Target, a Pirin N-terminal domain-containing protein from Vibrionaceae: MRAKQIVRVIQSHASKDGDGVNIQRVHGFNDSTFSPFLMIDELKSDNPDDYVGGFPPHPHRGIETLTYMLEGHFEHRDHMGNVGQLKSGGAQWMSAGKGVIHSEMPIMTDGGLHGFQIWINLPAKKKRLPAKYHDFQSPEINEYGSEQNVLRMISGTLKENGEWREGPLQDTGVETVVADWRAMAGELRTLTIPAHYQTNLYIYNGERLCCLNRWN

Starting binder, a 123-residue nanobody (VHH): QVQLVESGGGLVQAGGSLRLSCAASGATGSLEAVTWFRQAPGKEREFVAAVIFPIDDTTYLPSVKGRFTISRDNAKNTVYLQMSSLKPEDTAVYYCGGAVEDPSNPDLYYKYWGQGTQVTVSS

The predicted pose of the binder on its target:
């Protein structure tokens, strides 16, 4: 068993998406070290003007999206008739497959916005399957550890100290693990990751915390 | 470049029918989907129906499913929206949007839009 090593550090860049929504984007398109992940967007603002436009009806095909919200409230609507809420601590997953049209619109809240949208590619044989949607409210997302060192499992399964850690999302088109790790300075975790998984870390908070968002 | 032109709107009594047309011209081979939207005064634009190429998979807003039919005539580069059993709440400007493959990722986006055609359903 060998420790994984950091081989590259990538800076996010400011951009806009939807109807003028401010984001920080890491683009992995055409980069095999990110496969099956294509992109991660961080949405972060205390100013509603940065996100009030939301994401009006738009199409997806041949990908999946996983959206994870630390703070805020968006409403999903799609052509299949789903109406779903993405609230603080929750997640939503959508497999576009053969095609989906949906919107993600902000719901007025007192707080700011802090969340992530991840695009996950589908293999060619799955790009034409029927579209699917699921959301998960905060209590459905399993937490492991303490308030000072918590791992939130959003998608997939991994092993820690002989114990399995599982997220509510297990039906992604390709096998993925996505987790949110929040810890006080000096806290440690050791996670066992299969050697063939590519591992990426996104650091979203502070000089004192190492946040571990894993996807492969 | 693709141009989209909607036609076939008009005034119709509740329970009536209309057929909208979205005629595409130009580099139409780049289109991966055509979608009808509608927008009533003071409301946000709403998805109505889509056809996704090349196998012409169709999808519908639930409230119009069974009343509206989207279809494509590839020889005429035209997508139709056949509307039946029309209701006053179907009153809106109807737009077609043309989706193409994004040059930087394996996804779609609406690059082309028509000018819209008014549909008015009287009670």
């Amino acid at each position: 068993m060998r420790a994984k090593q950091i081989v590259r550090v990538i800076q996010s860049h400011a951009s806009k998406d939807g109807d003028g929504v401010n984001i920080q984007r890491v683009h992995g398109f055409n980069d095999s070290t990110f496969s099956p992940f294509l992109m991660i967007d961080e949405l972060k603002s205390d100013n509603p003007d940065d996100y009030v436009g939301g994401f009006p009806p738009h199409p997806h095909r041949g990908i999946e999206t996983l959206t994870y919200m630390l703070e805020g409230h968006f409403e999903h609507r799609d052509h299949m008739g789903n109406v779903g809420q993405l609230k603080s601590g929750g997640a939503q997953w959508m497999s576009a497959g053969k095609g989906v049209i949906h919107s993600e619109m902000p719901i007025m809240t007192d707080g700011g916005l802090h969340g992530f949208q991840i695009w996950i590619n589908l293999p060619a044989k799955k790009k034409r399957l029927p579209a699917k949607y699921h959301d998960f409210q905060s209590p459905e997302i399993n937490e492991y550890g303490s308030e000072q060192n918590v791992l939130r499992m959003i998608s997939g399964t991994l092993k820690e100290n002989g114990e399995w850690r599982e997220g509510p999302l297990q039906d992604t088109g390709v096998e993925t693990v996505v987790a949110d790790w929040r810890a006080m300075a000096g806290e440690l975790r050791t996670l066992t990751i299969p050697a063939h998984y590519q591992t990426n870390l996104y650091i979203y908070n502070g000089e004192r915390l190492c946040c571990l968002n894993r996807w492969n | 470049q693709v141009q989209l032109v909607e036609s076939g709107g008009g005034l119709v009594q509740a329970g009536g029918s209309l057929r909208l047309s979205c005629a595409a011209s130009g580099a139409t081979g780049s289109l991966e989907a055509v979608t009808w939207f509608r927008q009533a005064p003071g409301k946000e634009r709403e998805f109505v129906a889509a056809v996704i190429f090349p196998i012409d998979d169709t999808t519908y807003l639930p409230s119009v499913k069974g009343r509206f039919t989207i279809s494509r005539d590839n020889a005429k580069n035209t997508v139709y929206l056949q509307m039946s059993s029309l209701k006053p709440e179907d009153t809106a400007v109807y737009y077609c949007g043309g989706a193409v493959e994004d040059p930087s990722n394996p996804d779609l986006y609406y690059k082309y839009w028509g000018q819209g055609t008014q549909v008015t359903v009287s009670s």

The site centred on target residues H58, P59, H60 and R61, with hydrophobic F29, L38, I63 and W119 nearby. The binder's CDR3, from S104 to Y110, covered this area, and E32 of CDR1 formed a salt bridge with target R61. CDR2 and framework F47 met a second target patch, made of H79, K98, G99 and I101.

All structures and binding effects here came from computation, not measurement. Residues are numbered sequentially along each chain rather than by an antibody scheme. Each candidate was made from the best design so far, called the parent, and compared with it.

## Candidate 1: D107G and Y110N

With D107G and Y110N in CDR3, the binder was predicted to underperform the parent. Binder D107 had hydrogen bonded to target H60 and the R61 backbone while resting against I63 and W119, and binder Y110 had covered target H58 and P59. The candidate could not be placed reliably. Losing either the carboxylate or the aromatic ring could account for the decline.

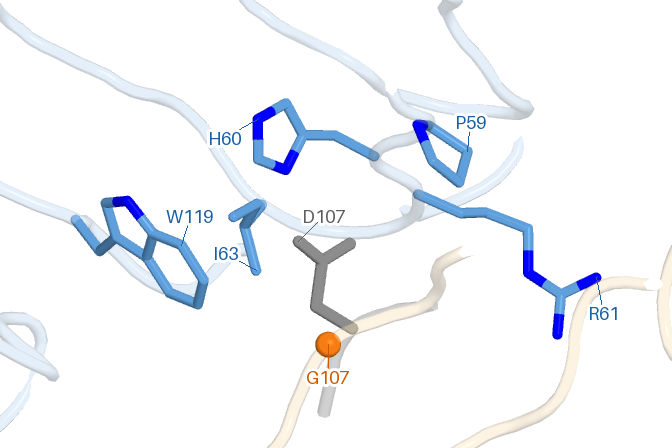
D107G laid onto the parent's pose near target H60, R61 and W119, with the old side chain gray, the new one orange and target residues blue. The close-ups each come from a single predicted structure, whose polar contacts are dashed; only those that persist from model to model count as bonds in the text.

## Candidate 2: L108P

The L108P variant's predicted affinity for the target decreased. This CDR3 leucine had lain against target P59 and R61, and modelling gave no dependable pose with proline. Proline has a shorter reach and restricts the backbone, so it may have both removed packing and distorted the loop.

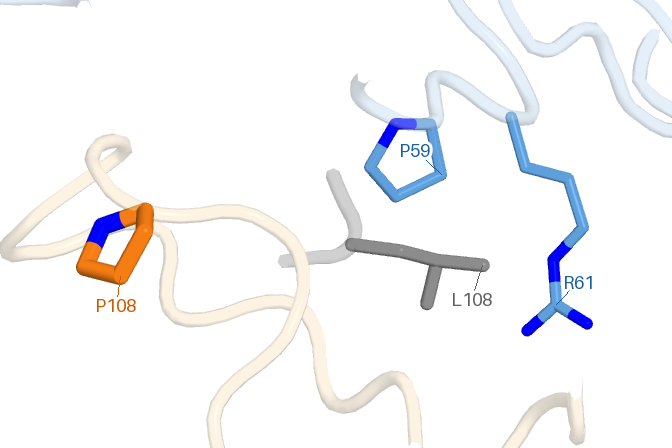
L108P superimposed on the parent's pose, beside target P59 and R61.

## Candidate 3: P106Y

P106Y was expected to leave the complex about as stable as before, and the parent was kept. The CDR3 proline had sat against target F29 and L38, whereas tyrosine only grazed target R61 and N121. The contacts did not explain why giving up that hydrophobic packing cost so little.

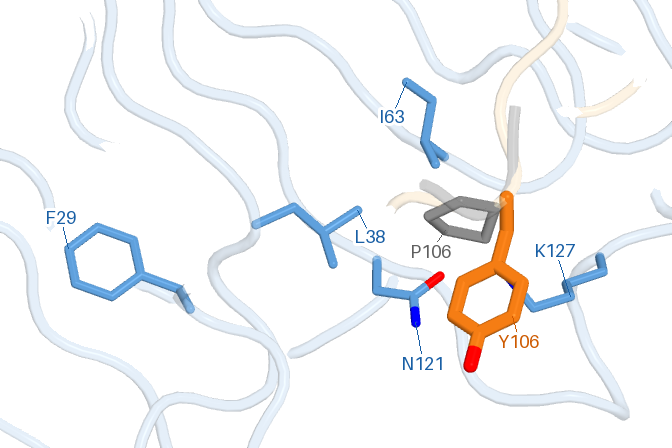
P106Y with target F29, L38, I63, N121 and K127.

## Candidate 4: N105S

When N105S was assessed, the modelled binder performed like the parent, and the edit was not adopted. In CDR3, asparagine had touched target F29 and W119, while the shorter serine reached only F29. This suggested that asparagine gained little from its contact with W119.

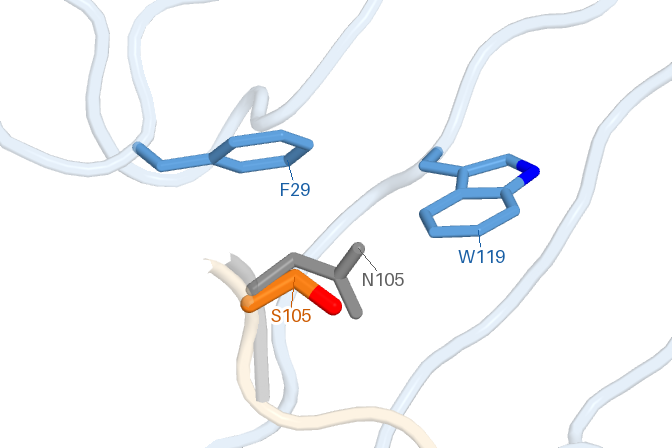
N105S beside target F29 and W119.

## Candidate 5: L108W

Computed affinity fell with L108W. The candidate's placement was too uncertain to show what replaced the leucine's contacts with target P59 and R61. Since proline had also fared worse, this CDR3 position seemed to need leucine's particular size and shape, beyond simply a nonpolar side chain.

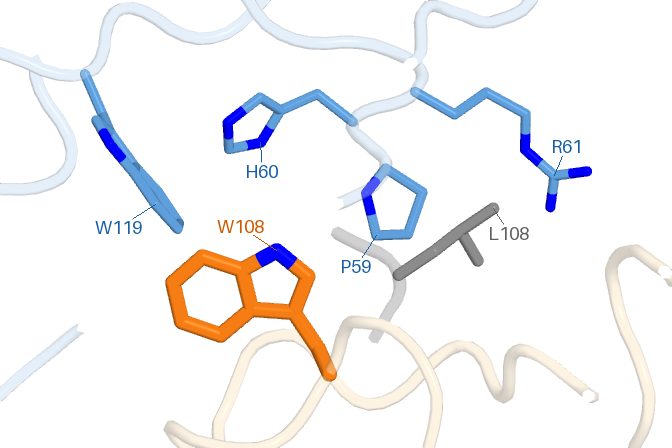
L108W laid onto the parent's pose, with target P59, H60, R61 and W119.

## Candidate 6: E32D and D57W

Together, E32D in CDR1 and D57W in CDR2 were expected to weaken the complex. Binder E32 had paired with target R61, and binder D57 had rested on target K98. No trustworthy pose emerged. Aspartate may have been too short for the salt bridge, or tryptophan may have fitted poorly beside the lysine, but the two effects could not be separated.

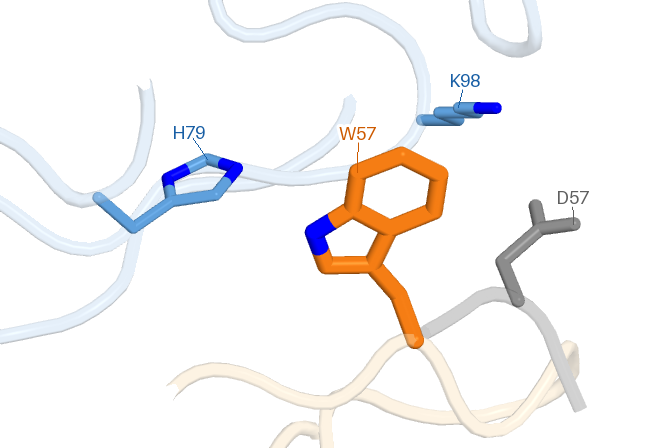
D57W near target H79 and K98.

## Candidate 7: S104T

The binder carrying S104T was predicted to perform much like the parent, which stayed in place. This CDR3 serine had made a backbone hydrogen bond to target H27, whereas threonine just brushed target F29. That bond appeared to be dispensable.

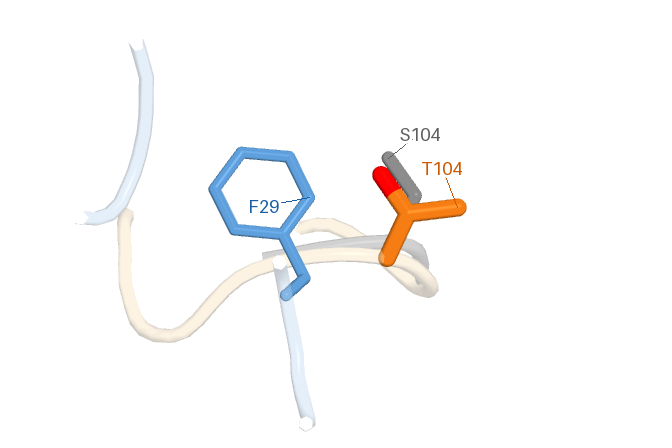
S104T next to target F29.

## Candidate 8: S104Y

The S104Y variant's modelled affinity decreased. Its binding geometry was uncertain, leaving the fate of the bond to target H27 unknown. Threonine had shed that bond without penalty, so the bulk of the aromatic ring was the likelier problem.

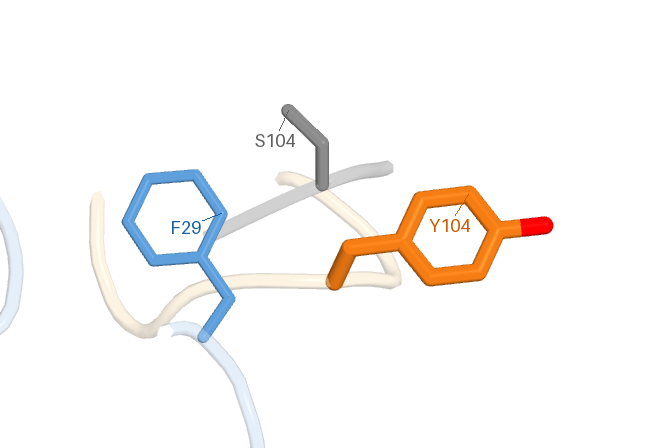
S104Y next to target F29.

## Candidate 9: S104D and N105R

The CDR3 pair S104D and N105R was expected to strengthen the complex, and this candidate became the parent. Binder R105 kept the asparagine's contacts with target F29 and W119 and added a salt bridge to target D17, although it also approached the positive charge of target R25. Binder D104 gave up the backbone bond to target H27 and only skimmed F29. Elsewhere, framework E44 met target M105.

Arginine can lie along aromatic rings while reaching a carboxylate, which made it a plausible source of the gain, though neither edit was tested alone.

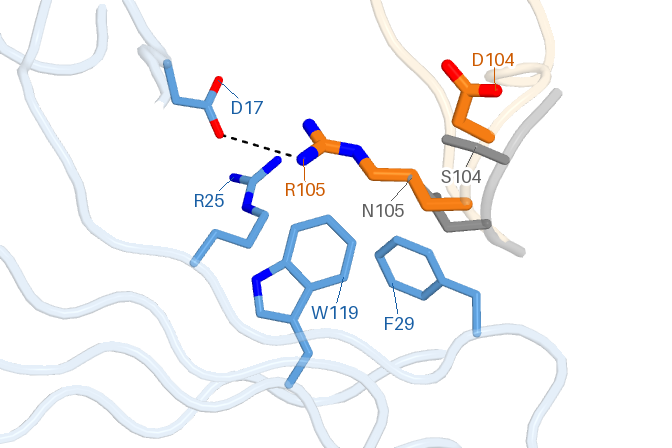
N105R and S104D with target D17, R25, F29 and W119.

## Candidate 10: I52W

With I52W, the binder was predicted to outperform the parent by a wide margin, and the edit was carried forward. In the parent, this CDR2 isoleucine had made only glancing contact with target R61 and K98. Tryptophan spread across target P59, G99, V100 and I101. Its broad ring probably filled space that isoleucine left open, helped by the close approach that a glycine on the target allows.

Binder F53 also regained a backbone hydrogen bond to target R61, seen in the starting design. Framework F37 and E44 lost contact with target P57 and M105, respectively.

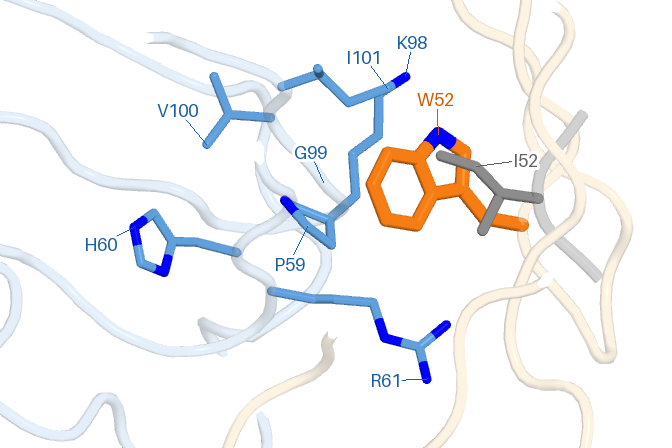
I52W among target P59, R61, K98, G99, V100 and I101.

## Candidate 11: E32Y and Y110S

Predicted affinity dropped sharply with E32Y and Y110S. Binder Y32 lay against target P59 and R61 but could not replace the glutamate's salt bridge. Binder S110 made no lasting contact where tyrosine had covered target H58 and P59.

The pose shifted, taking binder R105 away from target D17, R25 and W119. New contacts from binder F37 to target P57 and binder K111 to target H58 evidently did not compensate, nor did a salt bridge from binder E101 to target R61. Either edit could have driven the shift.

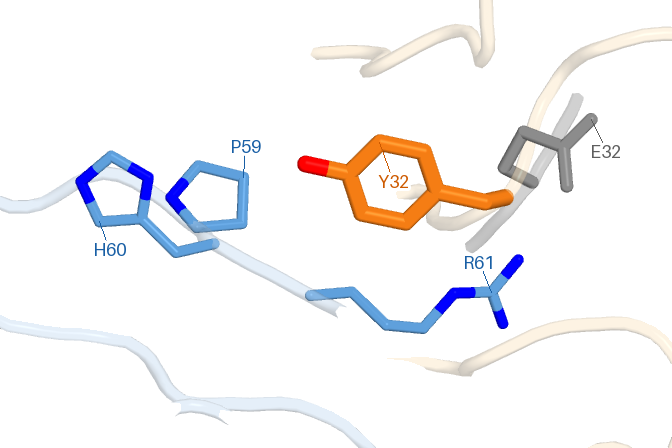
E32Y beside target P59, H60 and R61.

## Candidate 12: A33V

A33V was expected to strengthen the complex, and it joined the parent. Neither alanine nor valine at this CDR1 position touched the target consistently, so direct contacts did not explain the gain. Framework F37 did return to target P57. The larger, branched side chain may have adjusted packing within the binder.

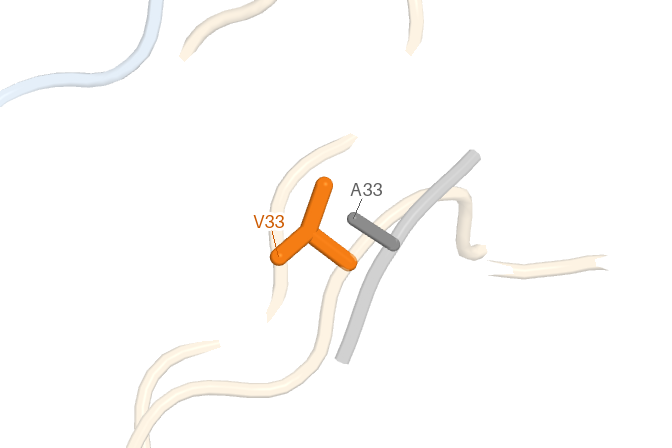
A33V, with no target residue near enough to be drawn.

## Candidate 13: W52L and Y109L

When W52L and Y109L were assessed together, the modelled binder fell far short of the parent. Binder W52 had been seated against target R61, G99, V100 and I101, while Y109 of CDR3 had only lightly touched target P59. The candidate had no reliable placement. Removing tryptophan's broad surface seemed the likelier cause, although Y109 could have been supporting the shape of its loop.

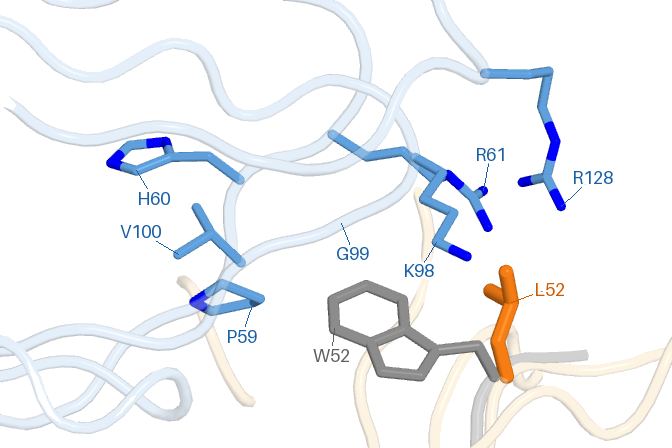
W52L laid onto the parent's pose, near target R61, K98, G99 and V100.

## Candidate 14: D107Y

The D107Y variant's computed affinity decreased. Tyrosine stayed against target W119 but lost the aspartate's hydrogen bonds to target H60 and the R61 backbone. Its CDR3 neighbor L108 also came away from target R61. As with the earlier candidate containing D107G, the result fitted a need for a compact hydrogen bond acceptor here.

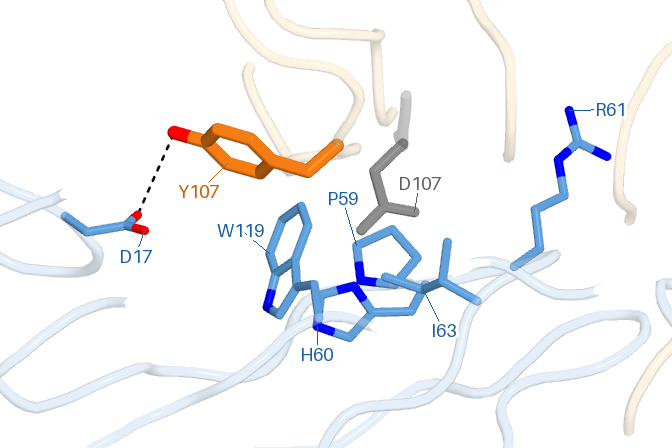
D107Y with target H60, R61, I63 and W119.

## Candidate 15: E32Y and T35F

The CDR1 edits E32Y and T35F were expected to weaken the complex greatly. Binder Y32 again traded the salt bridge for packing against target P59 and R61. Binder F35 settled on target I101, which threonine had scarcely reached, and binder V33, F37 and P62 gained contacts with target P59, I101 and M80, respectively.

However, binder R105 lost target D17 and W119, and binder P106 lost target L38. The added nonpolar contact apparently could not make up for broken salt bridges and a loosened CDR3. Both candidates with E32Y fared far worse, casting suspicion on that edit without isolating it.

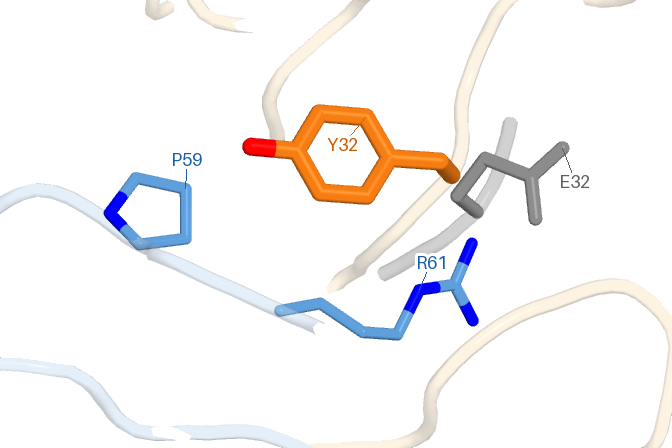
E32Y beside target P59 and R61.

## Candidate 16: W52L and R105N

With W52L and R105N, the binder was predicted to underperform the parent severely. Binder L52 kept target G99 and I101 but no longer reached R61 or V100. Binder N105 retained only target F29, losing W119 and the D17 salt bridge along with the unfavorable proximity to R25.

Elsewhere, binder D107 picked up target I63, and binder D57 lost a salt bridge that it had made with target R128 in the parent. Both shortened side chains probably contributed, in unknown proportions.

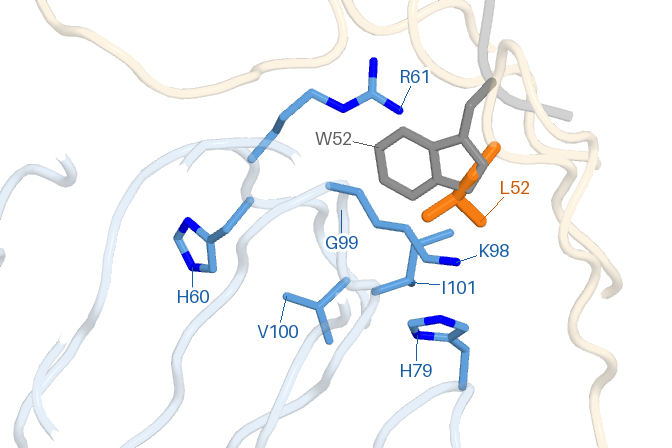
W52L among target R61, G99, V100 and I101.

## The best design and what the target favored

The best design was candidate 12: QVQLVESGGGLVQAGGSLRLSCAASGATGSLEVVTWFRQAPGKEREFVAAVWFPIDDTTYLPSVKGRFTISRDNAKNTVYLQMSSLKPEDTAVYYCGGAVEDPDRPDLYYKYWGQGTQVTVSS

It carried A33V, I52W, S104D and N105R and was predicted to bind far better than the starting nanobody, with a confidently modelled interface.

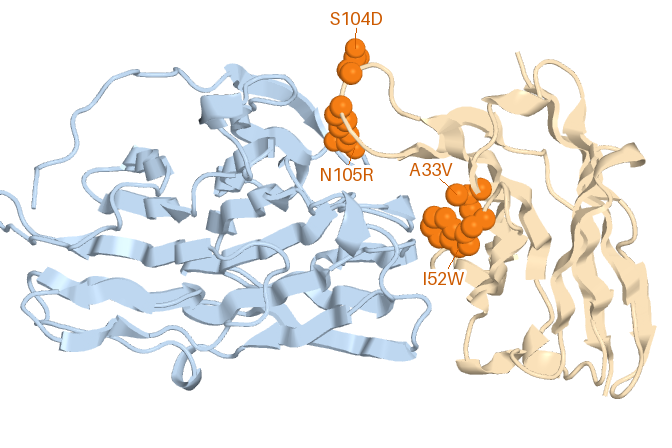
The whole final complex, with the target pale blue, the binder pale orange and side chains that differ from the start as orange spheres.

The predictions favored a large aromatic side chain at binder position 52, where tryptophan covered target R61 and G99 to I101. They also favored well-placed polar groups: binder E32 paired with target R61, binder D107 bonded to target H60 and the R61 backbone, and binder R105 reaching target D17 while lying on F29 and W119. The evidence for E32 and R105 came only from paired edits.

Around target H58, P59 and R61, the preferred design kept a medium-sized aliphatic residue, L108, and an aromatic one, Y110. Valine at binder position 33 helped, apparently indirectly. Binder F37, F47, D57, T59 and P62 completed the interface but were never edited alone. Position 106 accepted tyrosine in place of proline, and position 104 accepted small polar residues.

The predictions argued against tyrosine at binder positions 104 and 107, and against proline or tryptophan at 108. Paired edits also cautioned against replacing E32 or shrinking W52, R105 or Y110. New hydrophobic contact was a poor trade when it came with the loss of the salt bridges to target R61 and D17.